# Shaping a minibinder for a winged helix-turn-helix protein

Our target was a winged helix-turn-helix domain-containing protein from an unclassified Micromonospora, possibly just one domain of it.

Target sequence: MLSFGDVRLDETGRRAWIGNRLSAARLGWREFLVLRVLVQARGLPCTAERIWHAMPAAMRPPRTNQIGVIIHRLRARLGRELIVTGGGGWRVADAERPEPVRLSPPDAT

We began with this 81-residue minibinder: SEEERKARYKRAMAKINENLDRASALLKKTTDPKKRKEVGALADSLLDMLDEMEDNGERVSDEIEARLEAVSKKIEALEKQ

Computed backbone of the complex, before any changes:
Amino acid sequence: MLSFGDVRLDETGRRAWIGNRLSAARLGWREFLVLRVLVQARGLPCTAERIWHAMPAAMRPPRTNQIGVIIHRLRARLGRELIVTGGGGWRVADAERPEPVRLSPPDAT
Amino acid sequence: SEEERKARYKRAMAKINENLDRASALLKKTTDPKKRKEVGALADSLLDMLDEMEDNGERVSDEIEARLEAVSKKIEALEKQ
Repeated sequence: MLSFGDVRLDETGRRAWIGNRLSAARLGWREFLVLRVLVQARGLPCTAERIWHAMPAAMRPPRTNQIGVIIHRLRARLGRELIVTGGGGWRVADAERPEPVRLSPPDAT
Repeated sequence: SEEERKARYKRAMAKINENLDRASALLKKTTDPKKRKEVGALADSLLDMLDEMEDNGERVSDEIEARLEAVSKKIEALEKQ
């Protein structure tokens, strides 16, 4: 089972556990594959291009611009704070910002 | 026939991906939270249809085609706002 930060993945069931939640979220194929790339990167930001190339060819969208749509859905389903935008891409949160609500976003960039 | 099934699947895939590109473009240029939520829901429906077809042996139902047509019209309407 792959894990990083608050995310634990079950590849067989297309499921993810977030934090201490008692039940897993069941994901779509492309959602799961994108999240898996981010978990495997272990907090390093992944560009849309890197995520796209890491996906199985049969599941890749025709263009990398759809990766942002999939991220938008992941955020809506798993929590807006789970995936952080930065470094030209996205990463799973666990780095230096454990409490994002108290941060001063414009001052912190 | 198998050839007709594959052709139908190919056409649905192309139309879904076209509308996902349009939804992506709308999300990049739209700042209104209400419109972003609406575009997001349409994109979610497109992704659900992909998963449904792939879970069902790459088959397209009449119901999926009707959903796809409805989503396409809603995206077109949002582009004109």

The site was mostly helical, with some loop. It offered positive charge at Arg30, Arg63 and Arg73, polar groups at Asn65 and Gln66, and nonpolar surface at Pro62, Val69 and Ile70. The binder faced it with its first two helices.

Every structure and every change in binding here was computed, not measured. Each mutant was built on the best design so far and compared with it, and all substitutions were in the binder.

## 1. Leu20Asn + Asp48Glu + Asp51Ile

Leu20 lay against the target's Gln66, Asp48 formed a salt bridge with its Arg73, and Asp51 rested on its Gly28 while hydrogen bonding to the Trp29 backbone. This mutant's predicted affinity sank far below the starting design's. No reliable pose emerged. Lost nonpolar packing or a lost hydrogen bond could have been responsible.

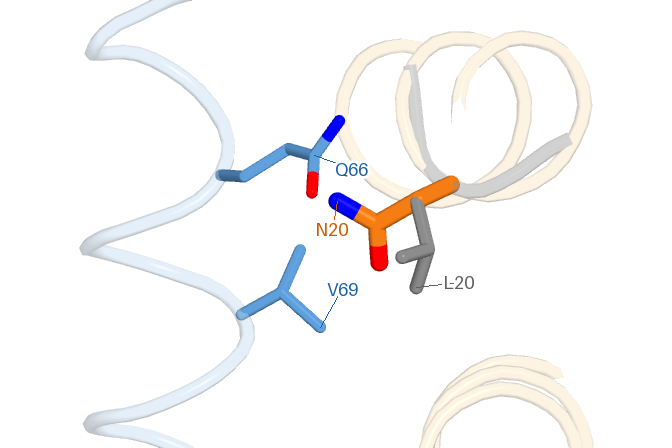
Leu20Asn overlaid on the earlier pose near the target's Gln66 and Val69, with the old side chain gray, the new one orange and target residues blue. These views use one predicted model apiece and draw its polar contacts as dashes; the discussion ignores those that don't recur across predictions.

## 2. Asp44Pro + Asp51Glu

Asp44 leaned on the target's Arg73 and paired with its charge, while Asp51 met the target's Gly28 and Trp29. Bearing these substitutions, the binder was predicted to bind far less strongly. It could not be placed with confidence. Proline was a natural suspect, since it removes the charge and tends to disrupt helices.

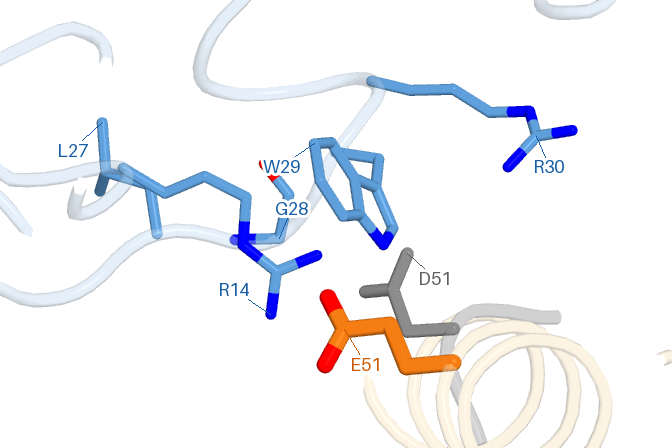
Asp51Glu overlaid on the earlier pose near the target's Arg14, Gly28, Trp29 and Arg30.

## 3. Asp51Phe + Glu54Arg

Asp51 held the target's Trp29 backbone, and Glu54 paired with its Arg30 and touched its Met59. In this mutant, the modelled hold on the target was far weaker. The pose was uncertain. Removing two acids and adding a positive charge beside an arginine plausibly turned attraction into repulsion.

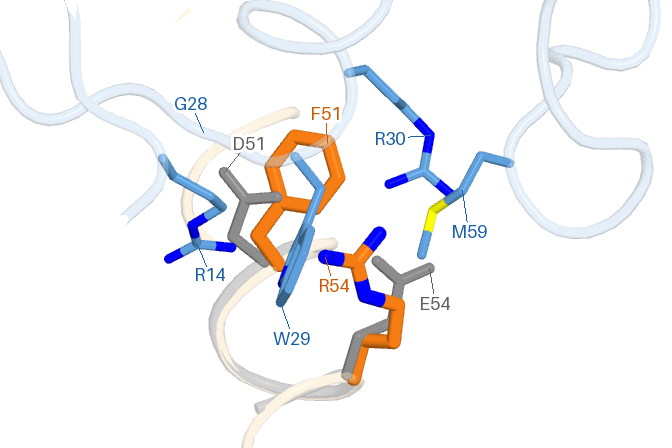
Asp51Phe and Glu54Arg overlaid on the earlier pose near the target's Trp29, Arg30 and Met59.

## 4. Ser24Leu + Arg36Tyr

Ser24 sat against the target's Asn65 and hydrogen bonded to its backbone, whereas Arg36 only grazed the target's His72. Versus the best design so far, still the starting one, this mutant was predicted to bind much worse. No dependable complex resulted. Leucine may have been too large for such a close approach.

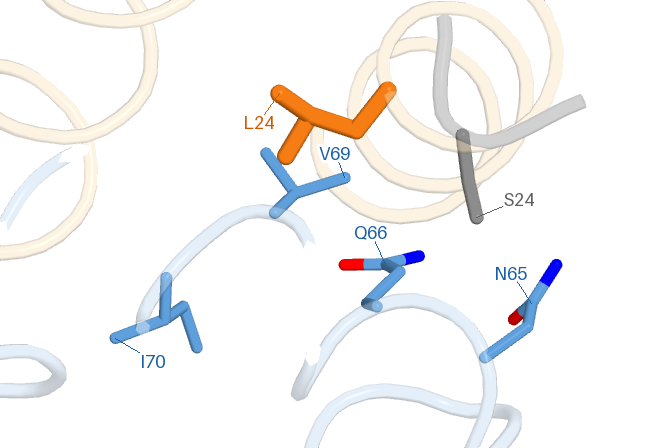
Ser24Leu overlaid on the earlier pose near the target's Asn65, Gln66 and Val69.

## 5. Met13Lys + Ile16Val

Met13 brushed the target's Arg30, and Ile16 made no lasting contact with the target. Predicted affinity rose far above the starting design's, and both substitutions were carried forward. Val16 still made no steady contact, and Lys13 put a positive charge near the target's Arg30, which would normally be unfavorable. The contacts did not explain this gain.

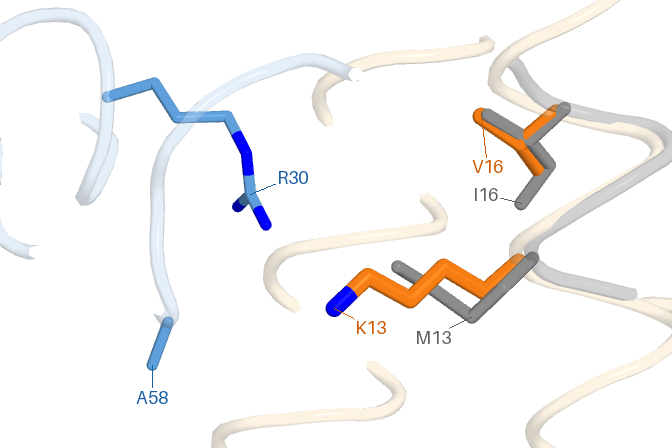
Met13Lys and Ile16Val with the target's Arg30 and Ala58.

## 6. Asp21Asn + Ala23Val

Asp21 hydrogen bonded to the target's Asn65 and Gln66, while Ala23 had no regular partner. With these substitutions, the binder was expected to bind less strongly. Asn21 only skimmed the target's Pro62, Arg63 and Gln66, and Val23 remained out of contact. The binder's Leu47 gained packing on the target's Arg73, but the lost charge and hydrogen bonds at position 21 probably mattered more.

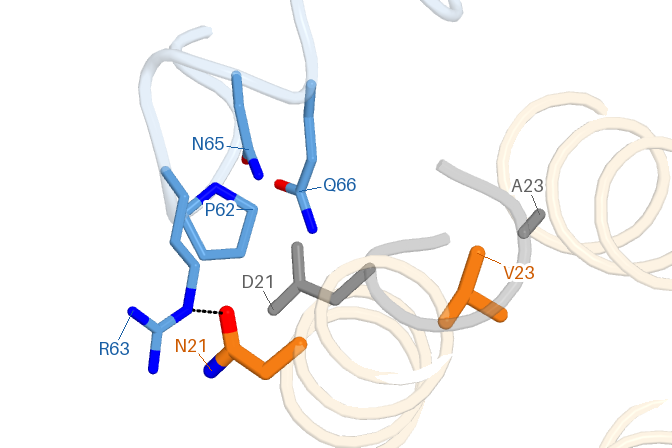
Asp21Asn and Ala23Val with the target's Pro62, Arg63, Asn65 and Gln66.

## 7. Ser24Gly + Ala43Gly + Asp44Ser

Ser24 bonded to the target's Asn65 backbone, Ala43 lightly touched its Val69, and Asp44 paired with its Arg73. The computed hold on the target became far stronger, making this the best design so far, with all three substitutions kept.

Both glycines made only faint contact, and Ser44 hydrogen bonded to the target's Arg73 and rested against it. The binder's Leu20 gained packing on the target's Val69, Asp21 gained a backbone hydrogen bond with Asn65, and Asn17 exchanged its backbone hydrogen bond with Gln66 for a side-chain one. Smaller residues may have let the helices settle closer, outweighing lost salt bridges to the target's Arg73 and Arg14. No single substitution could be credited.

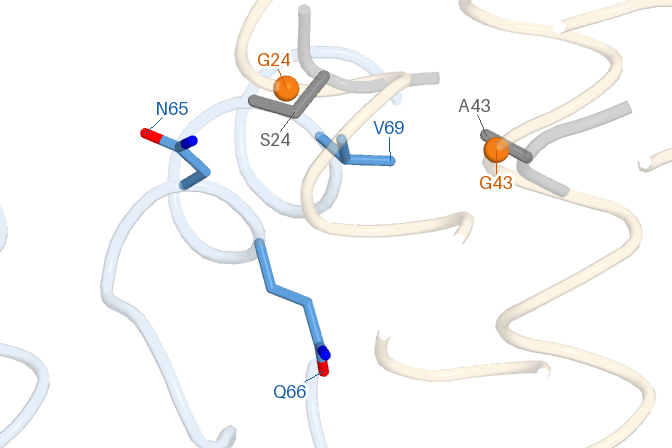
Ser24Gly and Ala43Gly with the target's Asn65, Gln66 and Val69.

## 8. Leu27Gln + Lys28Ala + Leu50Asn

Leu27 covered the target's Val69 and His72, Lys28 hydrogen bonded to its Asn65, and Leu50 lay along its Arg30. Against the best design so far, the mutant was predicted to bind far worse. Its position on the target was unresolved. Making two leucines polar while removing a hydrogen bond probably stripped away too much.

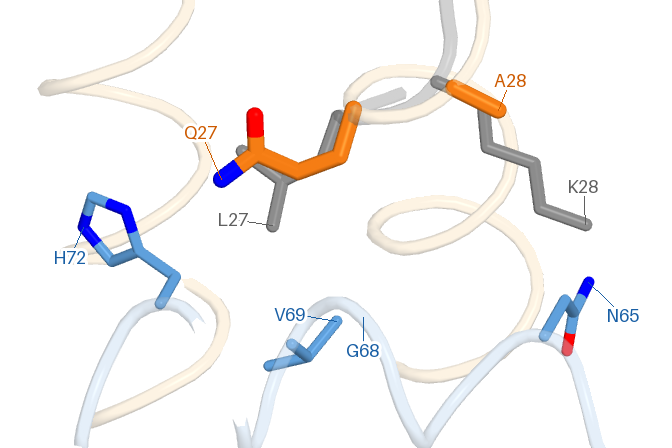
Leu27Gln and Lys28Ala with the target's Asn65, Val69 and His72.

## 9. Ala25Val + Asp51Glu

Ala25 grazed the target's Asn65. Asp51 bonded to the target's Trp29 backbone and paired with its Arg30, close to its like-charged Glu31. Predicted affinity stayed about level, and the mutant was not kept. Val25 also just grazed Asn65, while Glu51 paired with the target's Arg14 and rested on its Gly28. One salt bridge apparently replaced another. This tolerance also pointed toward proline as the trouble in mutant 2, although the background differed.

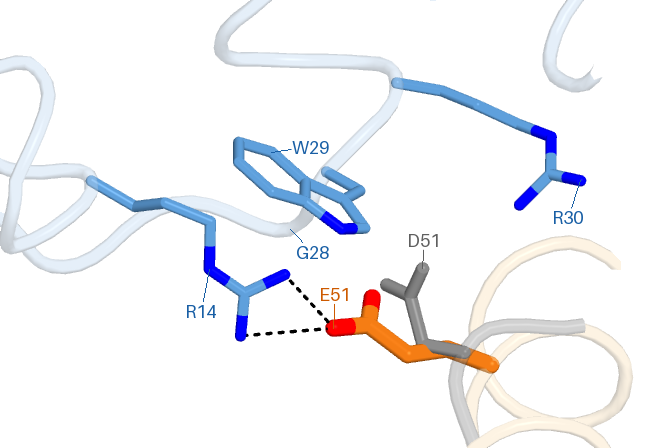
Asp51Glu with the target's Arg14, Gly28, Trp29 and Arg30.

## 10. Asp21Glu + Gly43Ala + Asp48Ser

Asp21 now paired with the target's Arg63 and hydrogen bonded to its Asn65. Gly43 skimmed the target's Val69, and Asp48 paired with its Arg73. Carrying these substitutions, the binder was modelled as binding far less strongly.

The pose shifted. Glu21 kept the salt bridge but lost Asn65, and Ser48 scarcely reached Arg73. Ala43 pressed on Val69, while the binder's Leu20 and Leu27 lost their packing there. Longer side chains may have displaced the first helix just as an anchor on the second was removed.

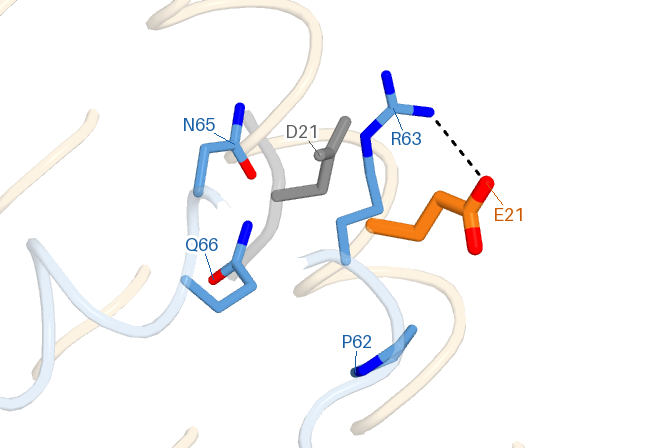
Asp21Glu with the target's Pro62, Arg63, Asn65 and Gln66.

## 11. Leu20His + Gly24Ser + Gly40Thr

Leu20 nestled against the target's Gln66 and Val69. Gly24 lightly touched the target's Asn65 and Val69, and Gly40 its His72. The predicted hold was far weaker. No trustworthy pose was found. Serine at 24 had been compatible with the starting pose, so the polar ring at 20 or added bulk at 40 seemed likelier causes.

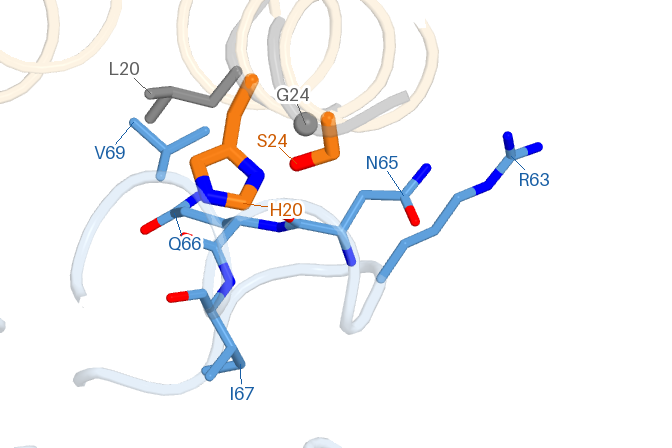
Leu20His and Gly24Ser overlaid on the earlier pose near the target's Asn65, Gln66 and Val69.

## 12. Gly43Tyr + Ser44Tyr + Asp51Tyr

Gly43 brushed the target's Val69, Ser44 bonded to its Arg73, and Asp51 engaged its Trp29 and Arg30. Compared with the best design so far, this mutant was expected to bind much worse. The complex was poorly defined. Three large rings probably could not fit where small residues had been.

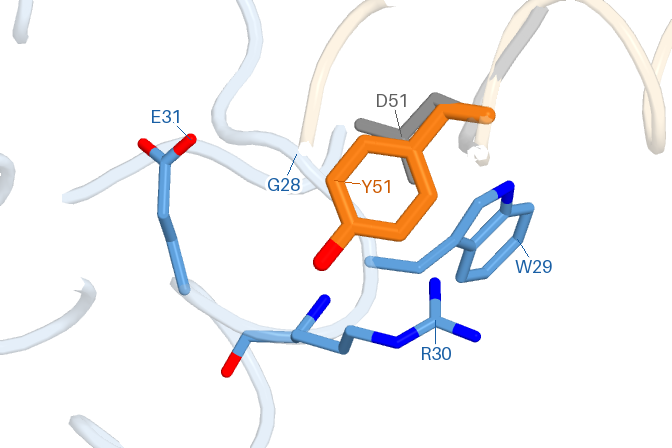
Asp51Tyr overlaid on the earlier pose near the target's Gly28, Trp29, Arg30 and Glu31.

## 13. Asn17Thr + Leu20Tyr

Asn17 rested on the target's Pro62 and hydrogen bonded to its Gln66, beside Leu20's packing on Gln66 and Val69. Predicted affinity fell far below that of the best design so far. The binder found no convincing placement. Threonine may have missed the hydrogen bond, and tyrosine may have crowded the leucine's place.

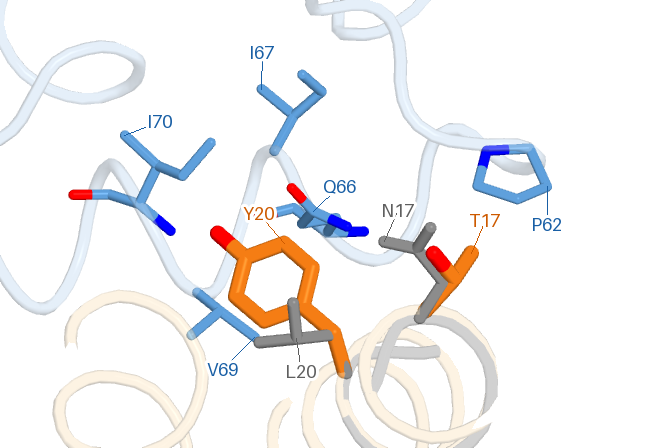
Asn17Thr and Leu20Tyr overlaid on the earlier pose near the target's Pro62, Gln66 and Val69.

## 14. Asn17Gln + Glu54Ala

Asn17 met the target's Pro62 and Gln66, and Glu54 formed a salt bridge with its Arg30. With this pair, the binder was computed to bind far less strongly. The pose could not be trusted. Glutamine kept the amide but lengthened its reach, and alanine removed a charge, so either could have loosened the interface.

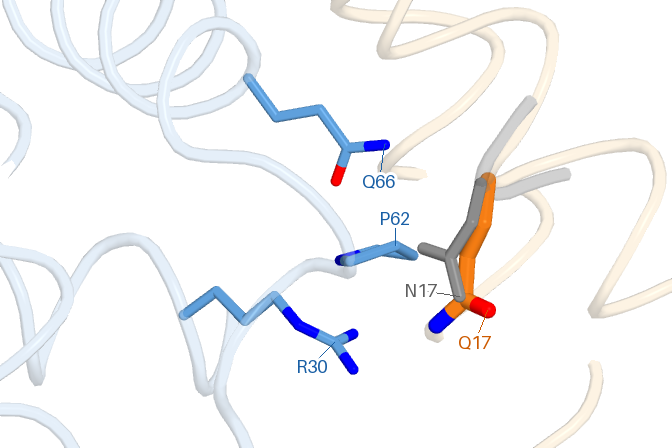
Asn17Gln with the target's Arg30, Pro62 and Gln66.

## 15. Ala23Met + Lys28Leu

Ala23 now grazed the target's Val69, and Lys28 hydrogen bonded to its Asn65. This mutant's modelled hold was far weaker. Met23 added no real packing, and Leu28 lost steady contact. The binder's Asp21 traded a hydrogen bond with Asn65 for one with the target's Gln66, and Leu20 came off Val69. Losing the polar grip around Asn65 was a likely cause.

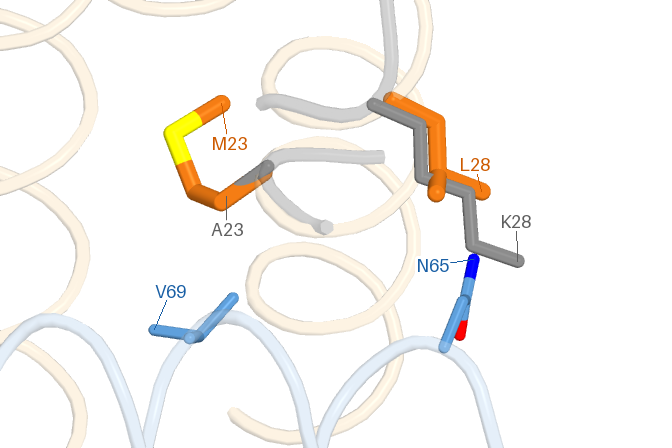
Ala23Met and Lys28Leu with the target's Asn65 and Val69.

## 16. Asp21Glu + Asp48Glu

Asp21 engaged the target's Arg63 and Asn65, while Asp48 paired with its Arg73. Versus the best design so far, predicted binding was far worse. Both salt bridges survived, but Glu21 lost its hydrogen bonds to Asn65. The binder's Asn17 and Lys28 lost their hydrogen bonds too, and Leu20 left the target's Val69. As in mutant 10, this suggested that length mattered at position 21 as well as charge.

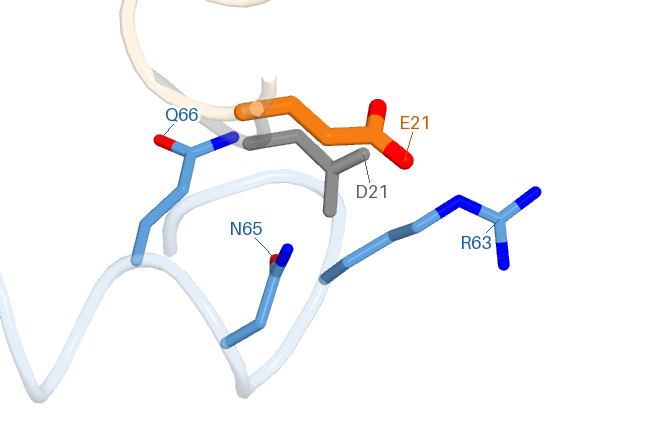
Asp21Glu with the target's Arg63, Asn65 and Gln66.

## 17. Ser44Asp + Leu50Asn

Ser44 hydrogen bonded to the target's Arg73, and Leu50 lay against its Arg30. Predicted affinity dropped below that of the best design so far. Asp44 restored the salt bridge with Arg73, but Asn50 hardly reached Arg30. Nearby, the binder's Asp51 lost its salt bridge to Arg30, and Asp55 its hydrogen bond to the target's Trp29. Leucine may have been steadying that end of the interface.

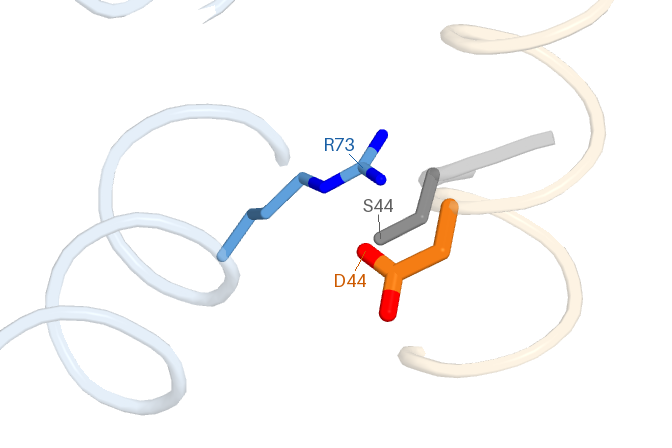
Ser44Asp with the target's Arg73.

## What this target wants

The overall best was mutant 7, carrying Met13Lys + Ile16Val + Ser24Gly + Ala43Gly + Asp44Ser. It had a confidently modelled interface and was predicted to bind far better than the starting design.

Final sequence: SEEERKARYKRAKAKVNENLDRAGALLKKTTDPKKRKEVGALGSSLLDMLDEMEDNGERVSDEIEARLEAVSKKIEALEKQ

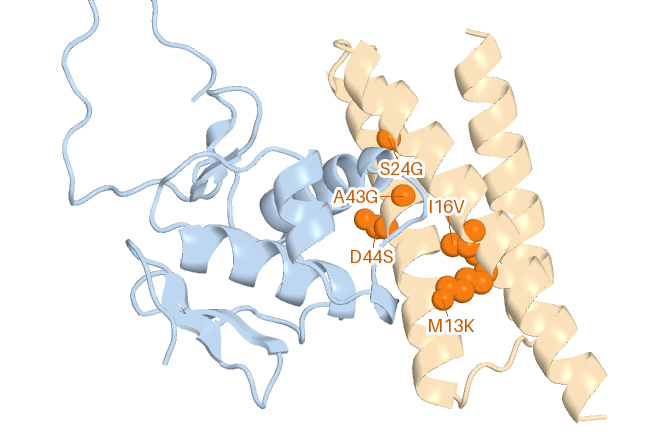
The final complex, with the target pale blue, the binder pale orange and side chains that differ from the start as orange spheres.

Since substitutions always came in groups, the preferences at single positions remained inferences. On the binder's first helix, the predictions favored a short amide at 17 for the target's Gln66, a short acid at 21 for its Arg63 and Asn65, and lysine at 28 for Asn65. Leucines at 20 and 27 covered the target's Val69.

On the second helix, they favored serine at 44 and an acid at 48 for the target's Arg73, with leucines at 47 against its Gln66 and Ile70 and at 50 against its Arg30. Acids at 51, 54 and 55 served the target's Trp29 and Arg30, and position 51 accepted either length.

The predictions argued against polar replacements for the leucines, a longer or neutral residue at 21, proline at 44, and losing the acids near the target's Arg30. They favored keeping binder positions 24, 43 and 44 small, apparently leaving their neighbors room to reach the target.